Mutating a minibinder against a bacterial PqqD family protein

The target is a bacterial PqqD family protein with this sequence: MATPPIDFYSSEALQFKFSNKIMFRELDEESVLLNLNDESYYALNATGTFLWKELVRNQSLANAFVSFKKHYQVETEQAKLDFTELVQRLIDKKFGEIESMAVSGG

The starting binder, our first reference, has this sequence: PSAAELRKAIAATKKEAAPLYDELMPVLFGPIRASGAFAAMAESKRVKMTEFPIKDLSKKDQKLFRKFFKVQNRLIELERQLKALQ

In silico complex, binder last:
Amino acid sequence: MATPPIDFYSSEALQFKFSNKIMFRELDEESVLLNLNDESYYALNATGTFLWKELVRNQSLANAFVSFKKHYQVETEQAKLDFTELVQRLIDKKFGEIESMAVSGG
Amino acid sequence: PSAAELRKAIAATKKEAAPLYDELMPVLFGPIRASGAFAAMAESKRVKMTEFPIKDLSKKDQKLFRKFFKVQNRLIELERQLKALQ
């Protein structure tokens, strides 16, 4: 499996913009995602659910990553792998895309 | 259609979608829990995202899934049309 080349941990100008065709429902610490683009459904574990919510809550990918790493206190390289894998998976399944924020691109 | 007509259609479509969504969510959580996917994922600190095929749902639940998708996609298209008038 190829590691994505995107480095979104160092720039507060990059955001994940969610498609308006996704739906999210949390139960306990896990969640279900629906993607209306491909008539599929997905389960996220507690760690994935937390990261999803940080992507929604934070305007920048960098801020979402900082929050993820701080909360779970994992080693930085593992945190980058997990974060990158989820974001790339969301892009591949058309949950959203990475955009530069209009105010500052860096 | 006019903006007023689109707003009315949007409201009606939201009213149709809401009970379908409320019925669908428990239906999806059941098979995920029965498969043990959450329990297996809970043993890992890693981020896990698992895709579940709708073909494994009962015929009744597949119908519910597709009906919700149709209604929700209609709502999204109506909202796009209203935005285009502005």

All structures and outcomes described here are predicted rather than measured, and real binding may differ.

With M41L, F68Y and Q72F, the predicted association of the binder with the target deteriorates. Binder Met41 rests against target Asn45, whereas leucine finds no steady partner. In the binder's third helix, Tyr68 keeps the contact with target Met23 but gives up Leu34, and Phe72 keeps target Leu36 but gives up Met23. Thinner packing is a likely cause, although no single mutation can be blamed. The starting design remains the reference.

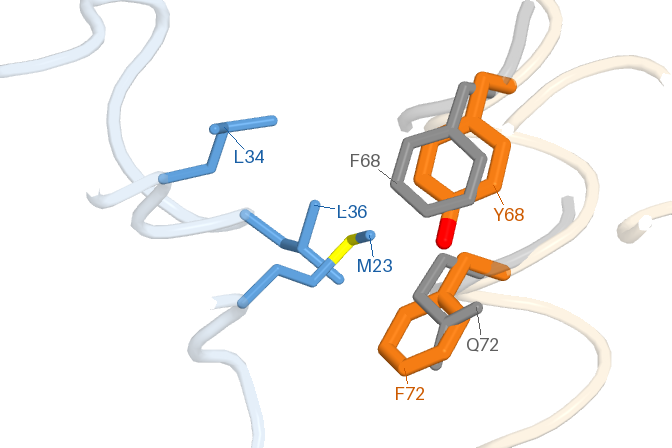
Q72F and F68Y near target Met23, Leu34 and Leu36, with old side chains in gray, new ones in orange and target residues in blue. These views use one predicted model apiece and draw its polar contacts as dashes; the text follows the consensus of the predictions, so the two can differ.

Consider R46N, which leaves predicted binding about the same. Arg46, in the loop before the binder's strand, forms salt bridges with target Asp82 and Glu85. Asparagine loses these but preserves the backbone hydrogen bond to target Asn45. The charge pairs seem to add little, as often happens where water competes for them. The mutation is not kept.

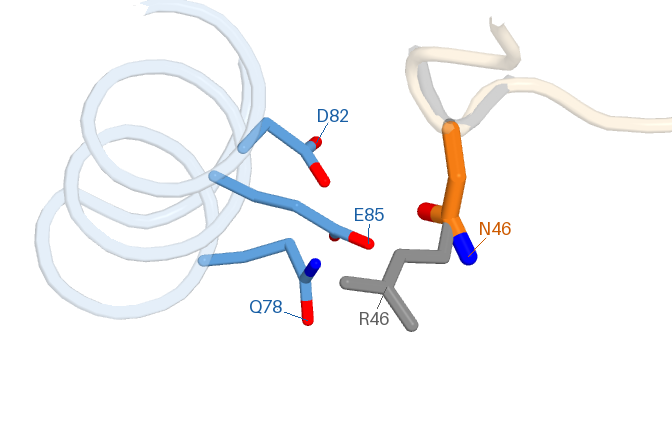
R46N beside target Gln78, Asp82 and Glu85.

For the mutant carrying V47Y, M49E and E51K, the computed verdict is an equivalent binder. In the binder's loop, Tyr47 stays against target Gly48 and Leu86 while exchanging its other neighbors. In the strand, Glu49 loses much of methionine's hydrophobic packing but takes over the salt bridge to target Lys93 from position 51, where lysine now lies against target Ser40 and Tyr42. Gains and losses may cancel, and the reference is unchanged.

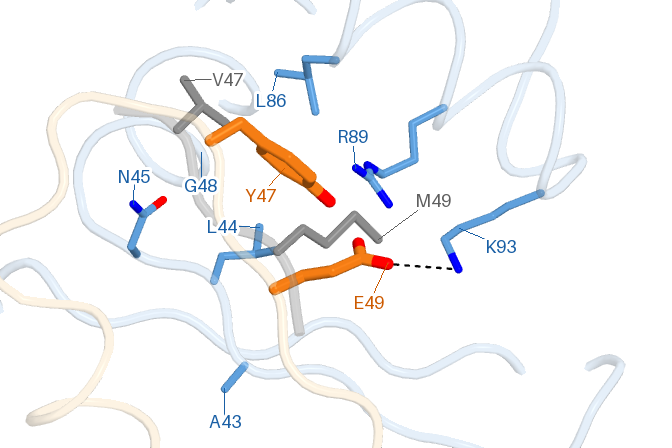
V47Y and M49E among target Leu44, Gly48, Leu86, Arg89 and Lys93.

When the binder is modified through F38R, F68V and N73Q, its predicted affinity falls. Phe38, in the binder's second helix, lies against target Glu30 and Ala43; arginine pairs with Asp28 and Glu30 but leaves Ala43. The small Val68 of the binder no longer reaches target Leu34, and position 73 remains marginal. New salt bridges apparently do not repay the lost nonpolar contact, and the mutant is set aside.

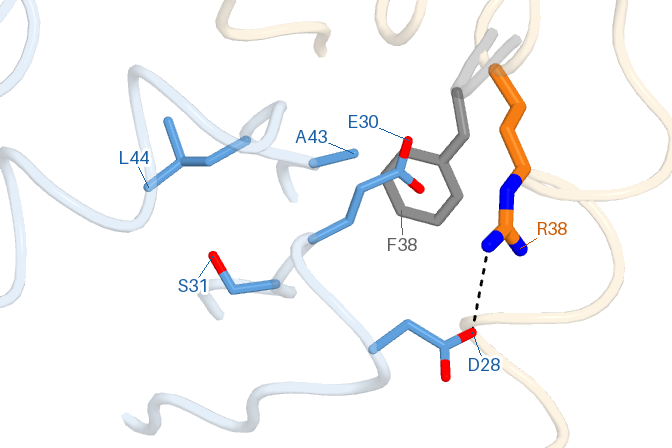
F38R near target Asp28, Glu30 and Ala43.

With T50V, E51R and N73Y, the modelled association improves. Binder Val50 keeps threonine's backbone hydrogen bond to target Ala43. Arg51 gives up the salt bridge to target Lys93 but hydrogen bonds to Ser40 and still lies along Tyr42. Binder Tyr73 settles against target Lys21, which asparagine only grazed. Elsewhere, binder Asp22 pairs with target Arg25, and binder Met25 gains target Met23 and Phe24. This comparison cannot divide the credit, and all three mutations pass into the new reference.

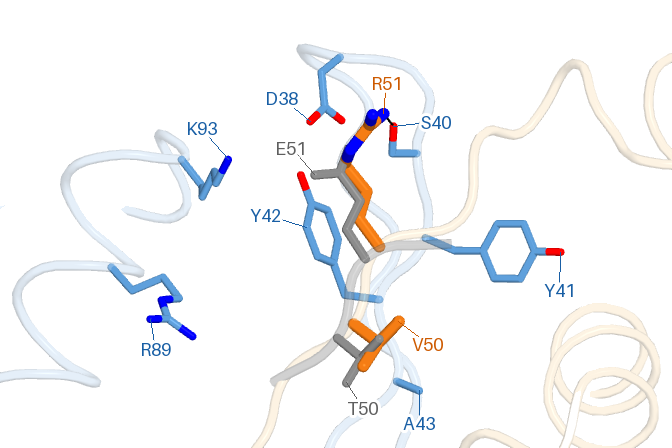
E51R and T50V with target Ser40, Tyr42, Ala43 and Lys93.

Now take D22E, M49I and V50L, which together make little difference to predicted binding. Binder Glu22 maintains the salt bridge to target Arg25, and Leu50 maintains the backbone bond to target Ala43. Binder Ile49 loses target Arg89 but still covers Tyr42 and Leu44. These conservative replacements seem to preserve what matters at each site, and none is adopted.

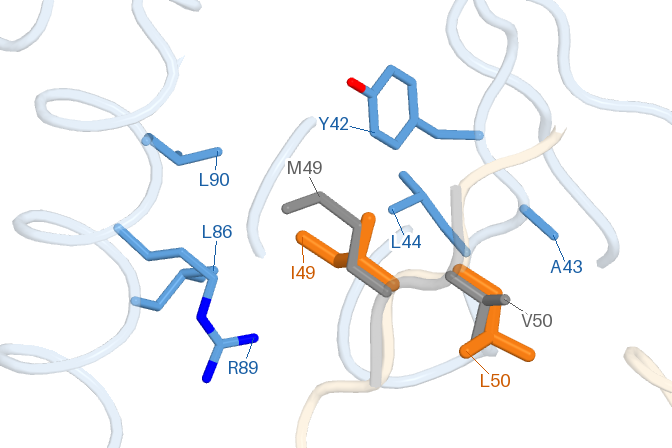
M49I and V50L near target Tyr42, Ala43, Leu44 and Arg89.

For K48G, the prediction is an impaired binder. Glycine retains the backbone hydrogen bonding to target Asn45 but has no side chain to lay against that residue as lysine does. It also makes a backbone more flexible, which may raise the cost of ordering this binder loop. Packing of binder Ile54 on target Leu34 and of binder Phe65 on target Glu39 disappears too. Lys48 stays.

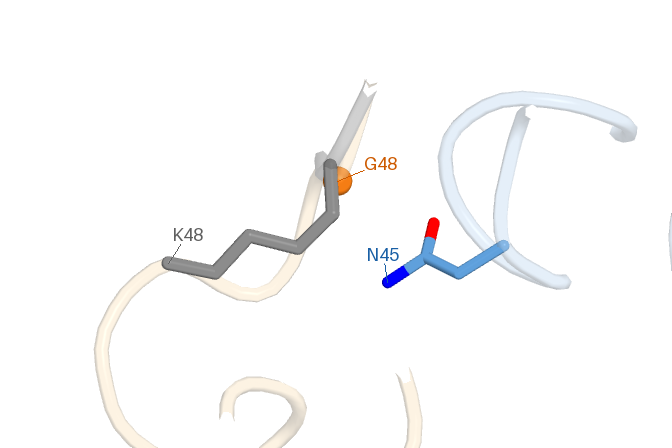
K48G next to target Asn45.

Modified through Y21L, the binder rises in predicted affinity. Tyr21, in its first helix, touches target Met23 and hydrogen bonds to the backbone of target Phe24. Leucine keeps only the Met23 contact, so that hydrogen bond appears dispensable. Farther away, binder Arg51 gains a salt bridge to target Asp38, and binder Phe69 meets target Glu39. Leucine suits a helix and may let the binder seat better as a whole. This mutant becomes the reference.

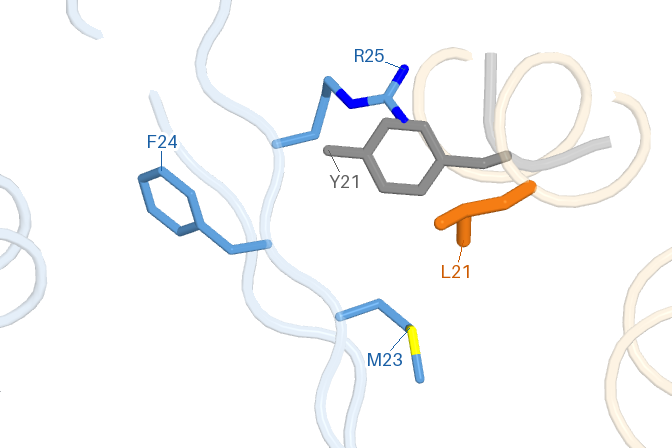
Y21L beside target Met23, Phe24 and Arg25.

With L28V, the association is expected to weaken. Leu28 extends from the binder's first helix into a hydrophobic patch formed by target Val32, Leu34 and Tyr41. Valine, shorter by a carbon, reaches only Tyr41, and nearby binder Met25 loses target Met23, Phe24 and Val32. The patch seems to need the longer side chain, and Leu28 is retained.

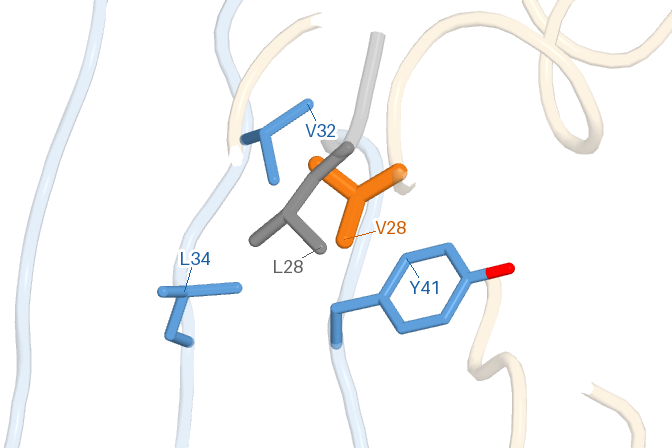
L28V facing target Val32, Leu34 and Tyr41.

Let us turn to L28I, R33Y and F38A, which greatly harm predicted binding. Binder Ile28 touches the same target residues as leucine. Tyr33 trades a salt bridge with target Glu30 for contact with target Leu27, while Ala38 loses the hold that phenylalanine has on target Glu30 and Ala43. Binder Leu21 and Met25 also leave target Met23. Removal of the ring is a plausible contributor, though it is not tested alone. The reference stands.

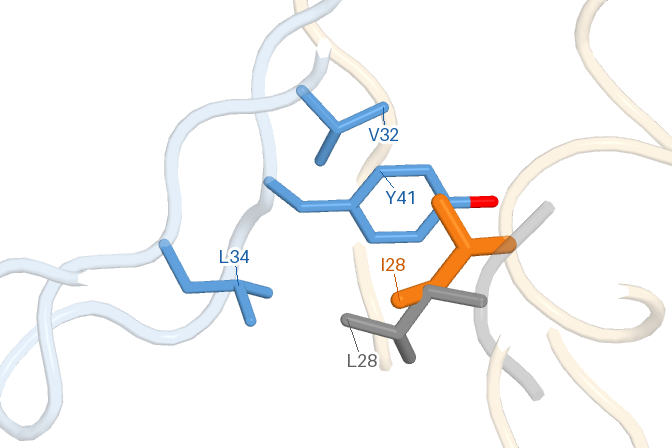
L28I with target Val32, Leu34 and Tyr41.

The R66Y mutant is computed to be an equivalent binder. Arg66, in the binder's third helix, forms a salt bridge with target Glu39; tyrosine hydrogen bonds to the same glutamate and rests against it. A neutral donor apparently serves as well as a positive charge here. The reference keeps arginine.

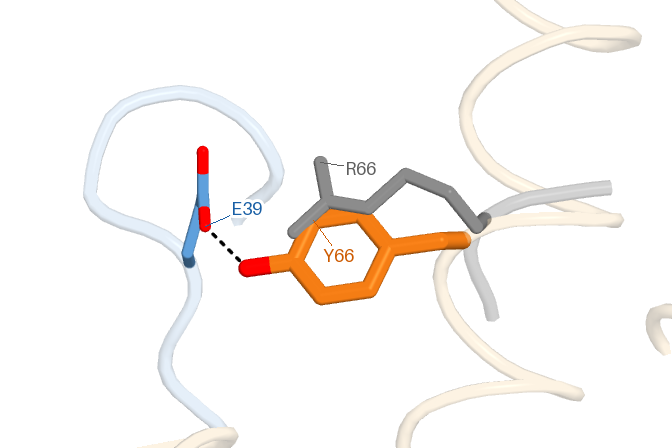
R66Y beside target Glu39.

When I32L, K45M and R46T are introduced, predicted affinity falls steeply. The binder's loop retains its backbone bonds to target Thr47 and Asn45, although Thr46 cannot form the salt bridge to target Asp82. In the first helix, Leu32 keeps target Ala43 but loses Tyr41, and binder Met25 and Leu28 both lose target Leu34. Since R46N shed the same salt bridge harmlessly, disturbed helix packing is the likelier explanation. The mutations are discarded.

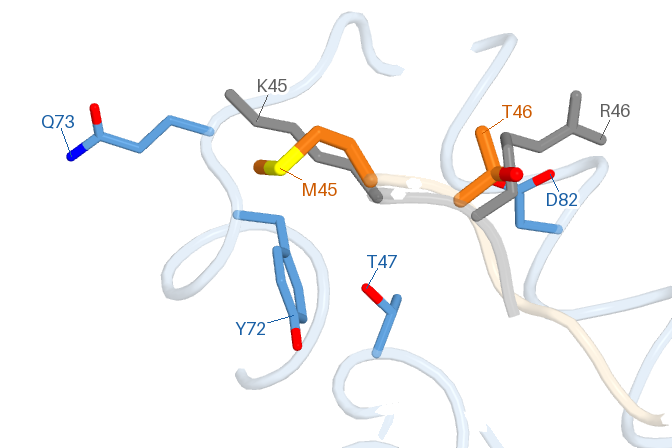
R46T and K45M near target Thr47, Tyr72, Gln73 and Asp82.

With R46Y, V50I and F52I, the modelled association deteriorates sharply. Binder Tyr46 exchanges the salt bridge to target Asp82 for contacts with target Gln78 and Tyr72. The strand keeps its backbone pairing, and binder Ile52 even adds target Tyr42 and Ala43 to its neighbors. These local contacts do not explain so large a loss, though binder Met25 again parts from target Met23, Phe24 and Val32. The reference is unchanged.

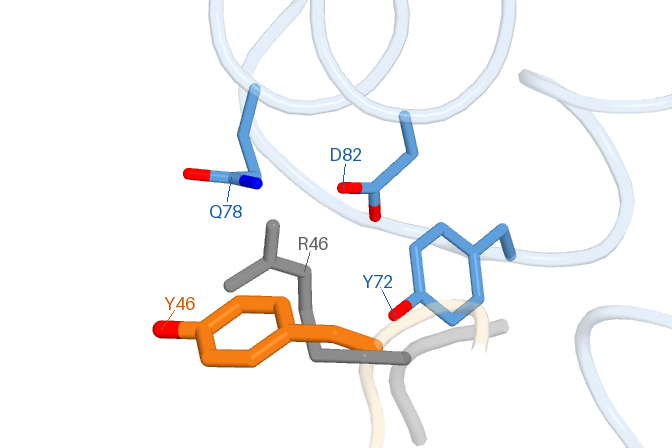
R46Y among target Tyr72, Gln78 and Asp82.

Consider next L24E, F65N and Q72Y, which are predicted to hurt binding severely. Binder position 24 has little target contact before or after. Phe65, however, covers target Leu34, Leu36 and Glu39, and the small, polar asparagine abandons them for target Tyr41. The binder's new Tyr72 loses glutamine's hydrogen bond to the backbone of target Asn20, along with its contact with Met23. A poorer fit of the third helix probably contributes, and the mutant is dropped.

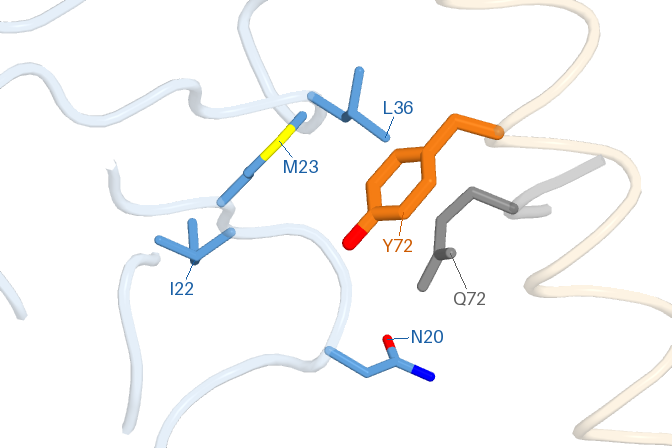
Q72Y near target Asn20, Ile22, Met23 and Leu36.

For R33H, the predicted verdict is a comparable binder. Arg33, in the binder's first helix, forms a salt bridge with target Glu30, which histidine only brushes. This charge pair thus seems expendable, suggesting that its loss alone does not account for the earlier decline of the mutant containing R33Y. The reference retains Arg33.

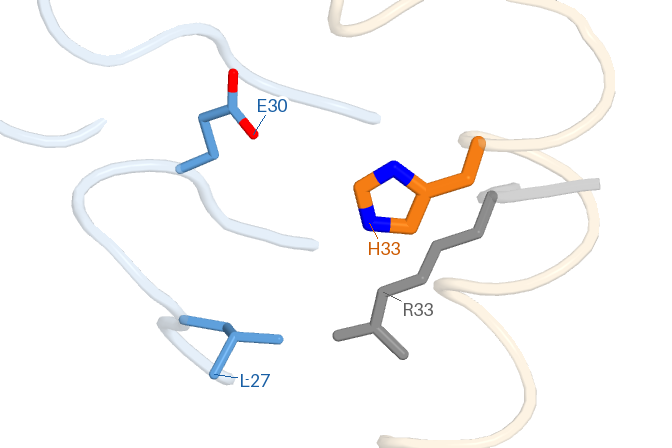
R33H beside target Leu27 and Glu30.

Altered through L21E, L28F and K45L, the binder drops far in expected affinity. Its Glu21 leaves target Met23 to pair with Arg25. Phe28 still contacts target Val32, Leu34 and Tyr41, adding a backbone bond to the last, and Leu45 preserves the backbone bond to target Thr47. Binder Met25, however, loses much of its packing. The new charge or the bulkier ring may shift the first helix. None of these mutations is kept.

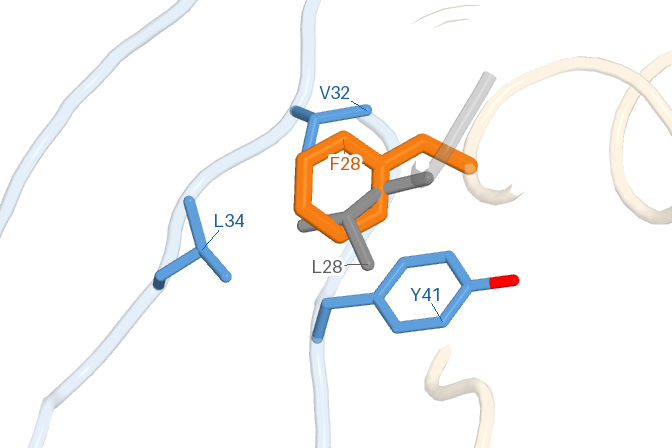
L28F facing target Val32, Leu34 and Tyr41.

With P31Q, I32K and Y73A, the computed association becomes much weaker. Binder position 31 stays at the fringe of the interface. Lys32 gains a salt bridge to target Glu30 but loses Tyr41, bringing a charged side chain to a largely nonpolar site. Ala73 is too short to replace tyrosine against target Lys21 and Leu36. Either change could be costly, and the reference stays as it is.

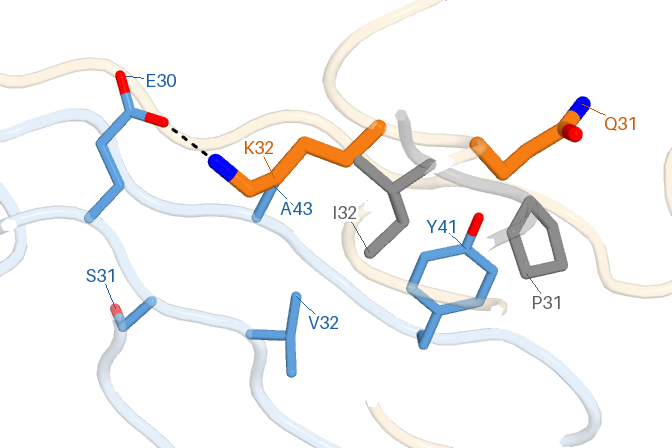
I32K and P31Q near target Glu30, Val32, Tyr41 and Ala43.

Take Y73I on its own: it does great harm to predicted binding. Isoleucine touches target Lys21 and Leu36 just as tyrosine does, so the immediate partners do not explain the result. Binder Leu21 and Met25 both lose target Met23, hinting that replacing a flat ring with a branched side chain alters how the helices sit together on the target. Tyr73 remains in the binder.

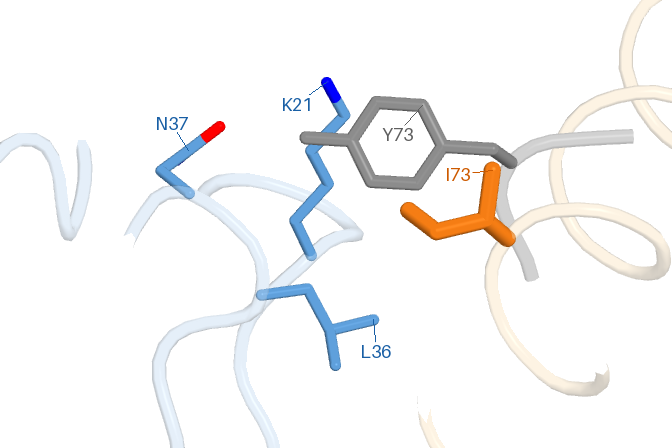
Y73I beside target Lys21, Leu36 and Asn37.

For R51E, the prediction is a greatly impaired binder. Glutamate, the starting residue at this strand position, keeps the contacts with target Ser40 and Tyr42 and regains the salt bridge to Lys93, but loses the one to Asp38. Binder Met25 also loses target Met23, Phe24 and Leu34. This reversal isolates the value of Arg51 in the current reference, perhaps because its charge complements target Asp38 where glutamate would repel it. Arginine is retained.

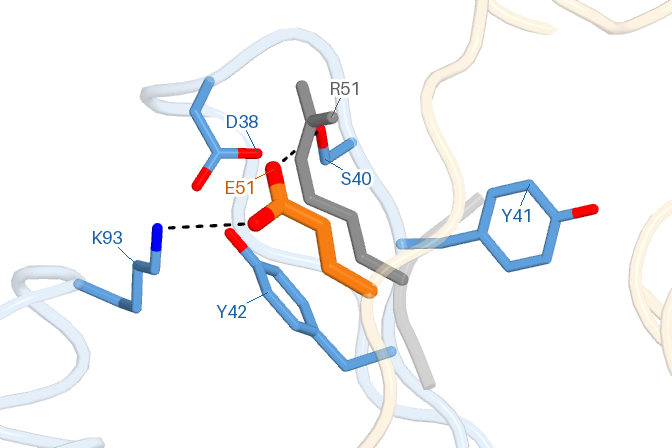
R51E among target Asp38, Ser40, Tyr42 and Lys93.

The best design overall carries Y21L, T50V, E51R and N73Y. It is predicted to bind far better than the starting design, and its interface is modelled with confidence.

Its sequence is: PSAAELRKAIAATKKEAAPLLDELMPVLFGPIRASGAFAAMAESKRVKMVRFPIKDLSKKDQKLFRKFFKVQYRLIELERQLKALQ

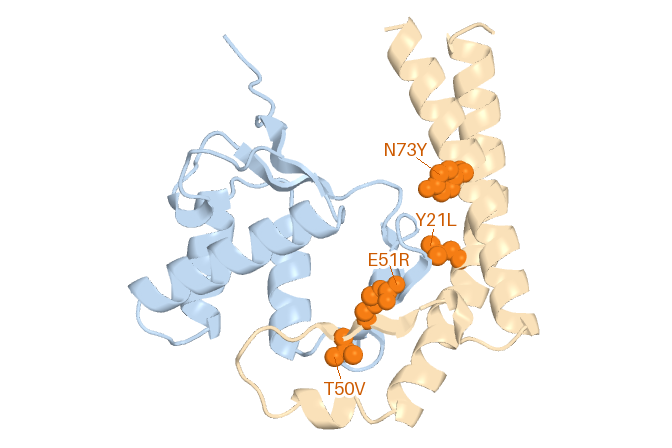
The final complex, with the target in pale blue, the binder in pale orange and the side chains changed by Y21L, T50V, E51R and N73Y as orange spheres.

The predictions favor a binder that covers the target's nonpolar surface, at Met23, Val32, Leu34, Leu36, Tyr41 and Ala43, with closely fitted side chains. Binder Leu21, Met25, Leu28, Phe29 and Ile32 supply these from the first helix, joined by Phe38 from the second and Phe65, Phe68, Phe69 and Tyr73 from the third. Single mutations support leucine over tyrosine at 21, leucine over valine at 28, and tyrosine over isoleucine at 73. Binder Met25 loses packing in every severely weakened mutant, so it may be a sensitive indicator of how well the whole binder is seated.

The favored design also pairs the backbone of binder residues 48, 50 and 52 with target Asn45, Ala43 and Tyr41. Along this stretch, the predictions prefer lysine to glycine at 48, and strongly prefer arginine to glutamate at 51, near target Asp38. The arginines at binder positions 33, 46 and 66 appear more negotiable, since each can be replaced singly with little effect. The changes to avoid, by these predictions, are those that thin the hydrophobic packing, loosen the loop before the strand, or gain a salt bridge at the expense of a well-fitted nonpolar contact.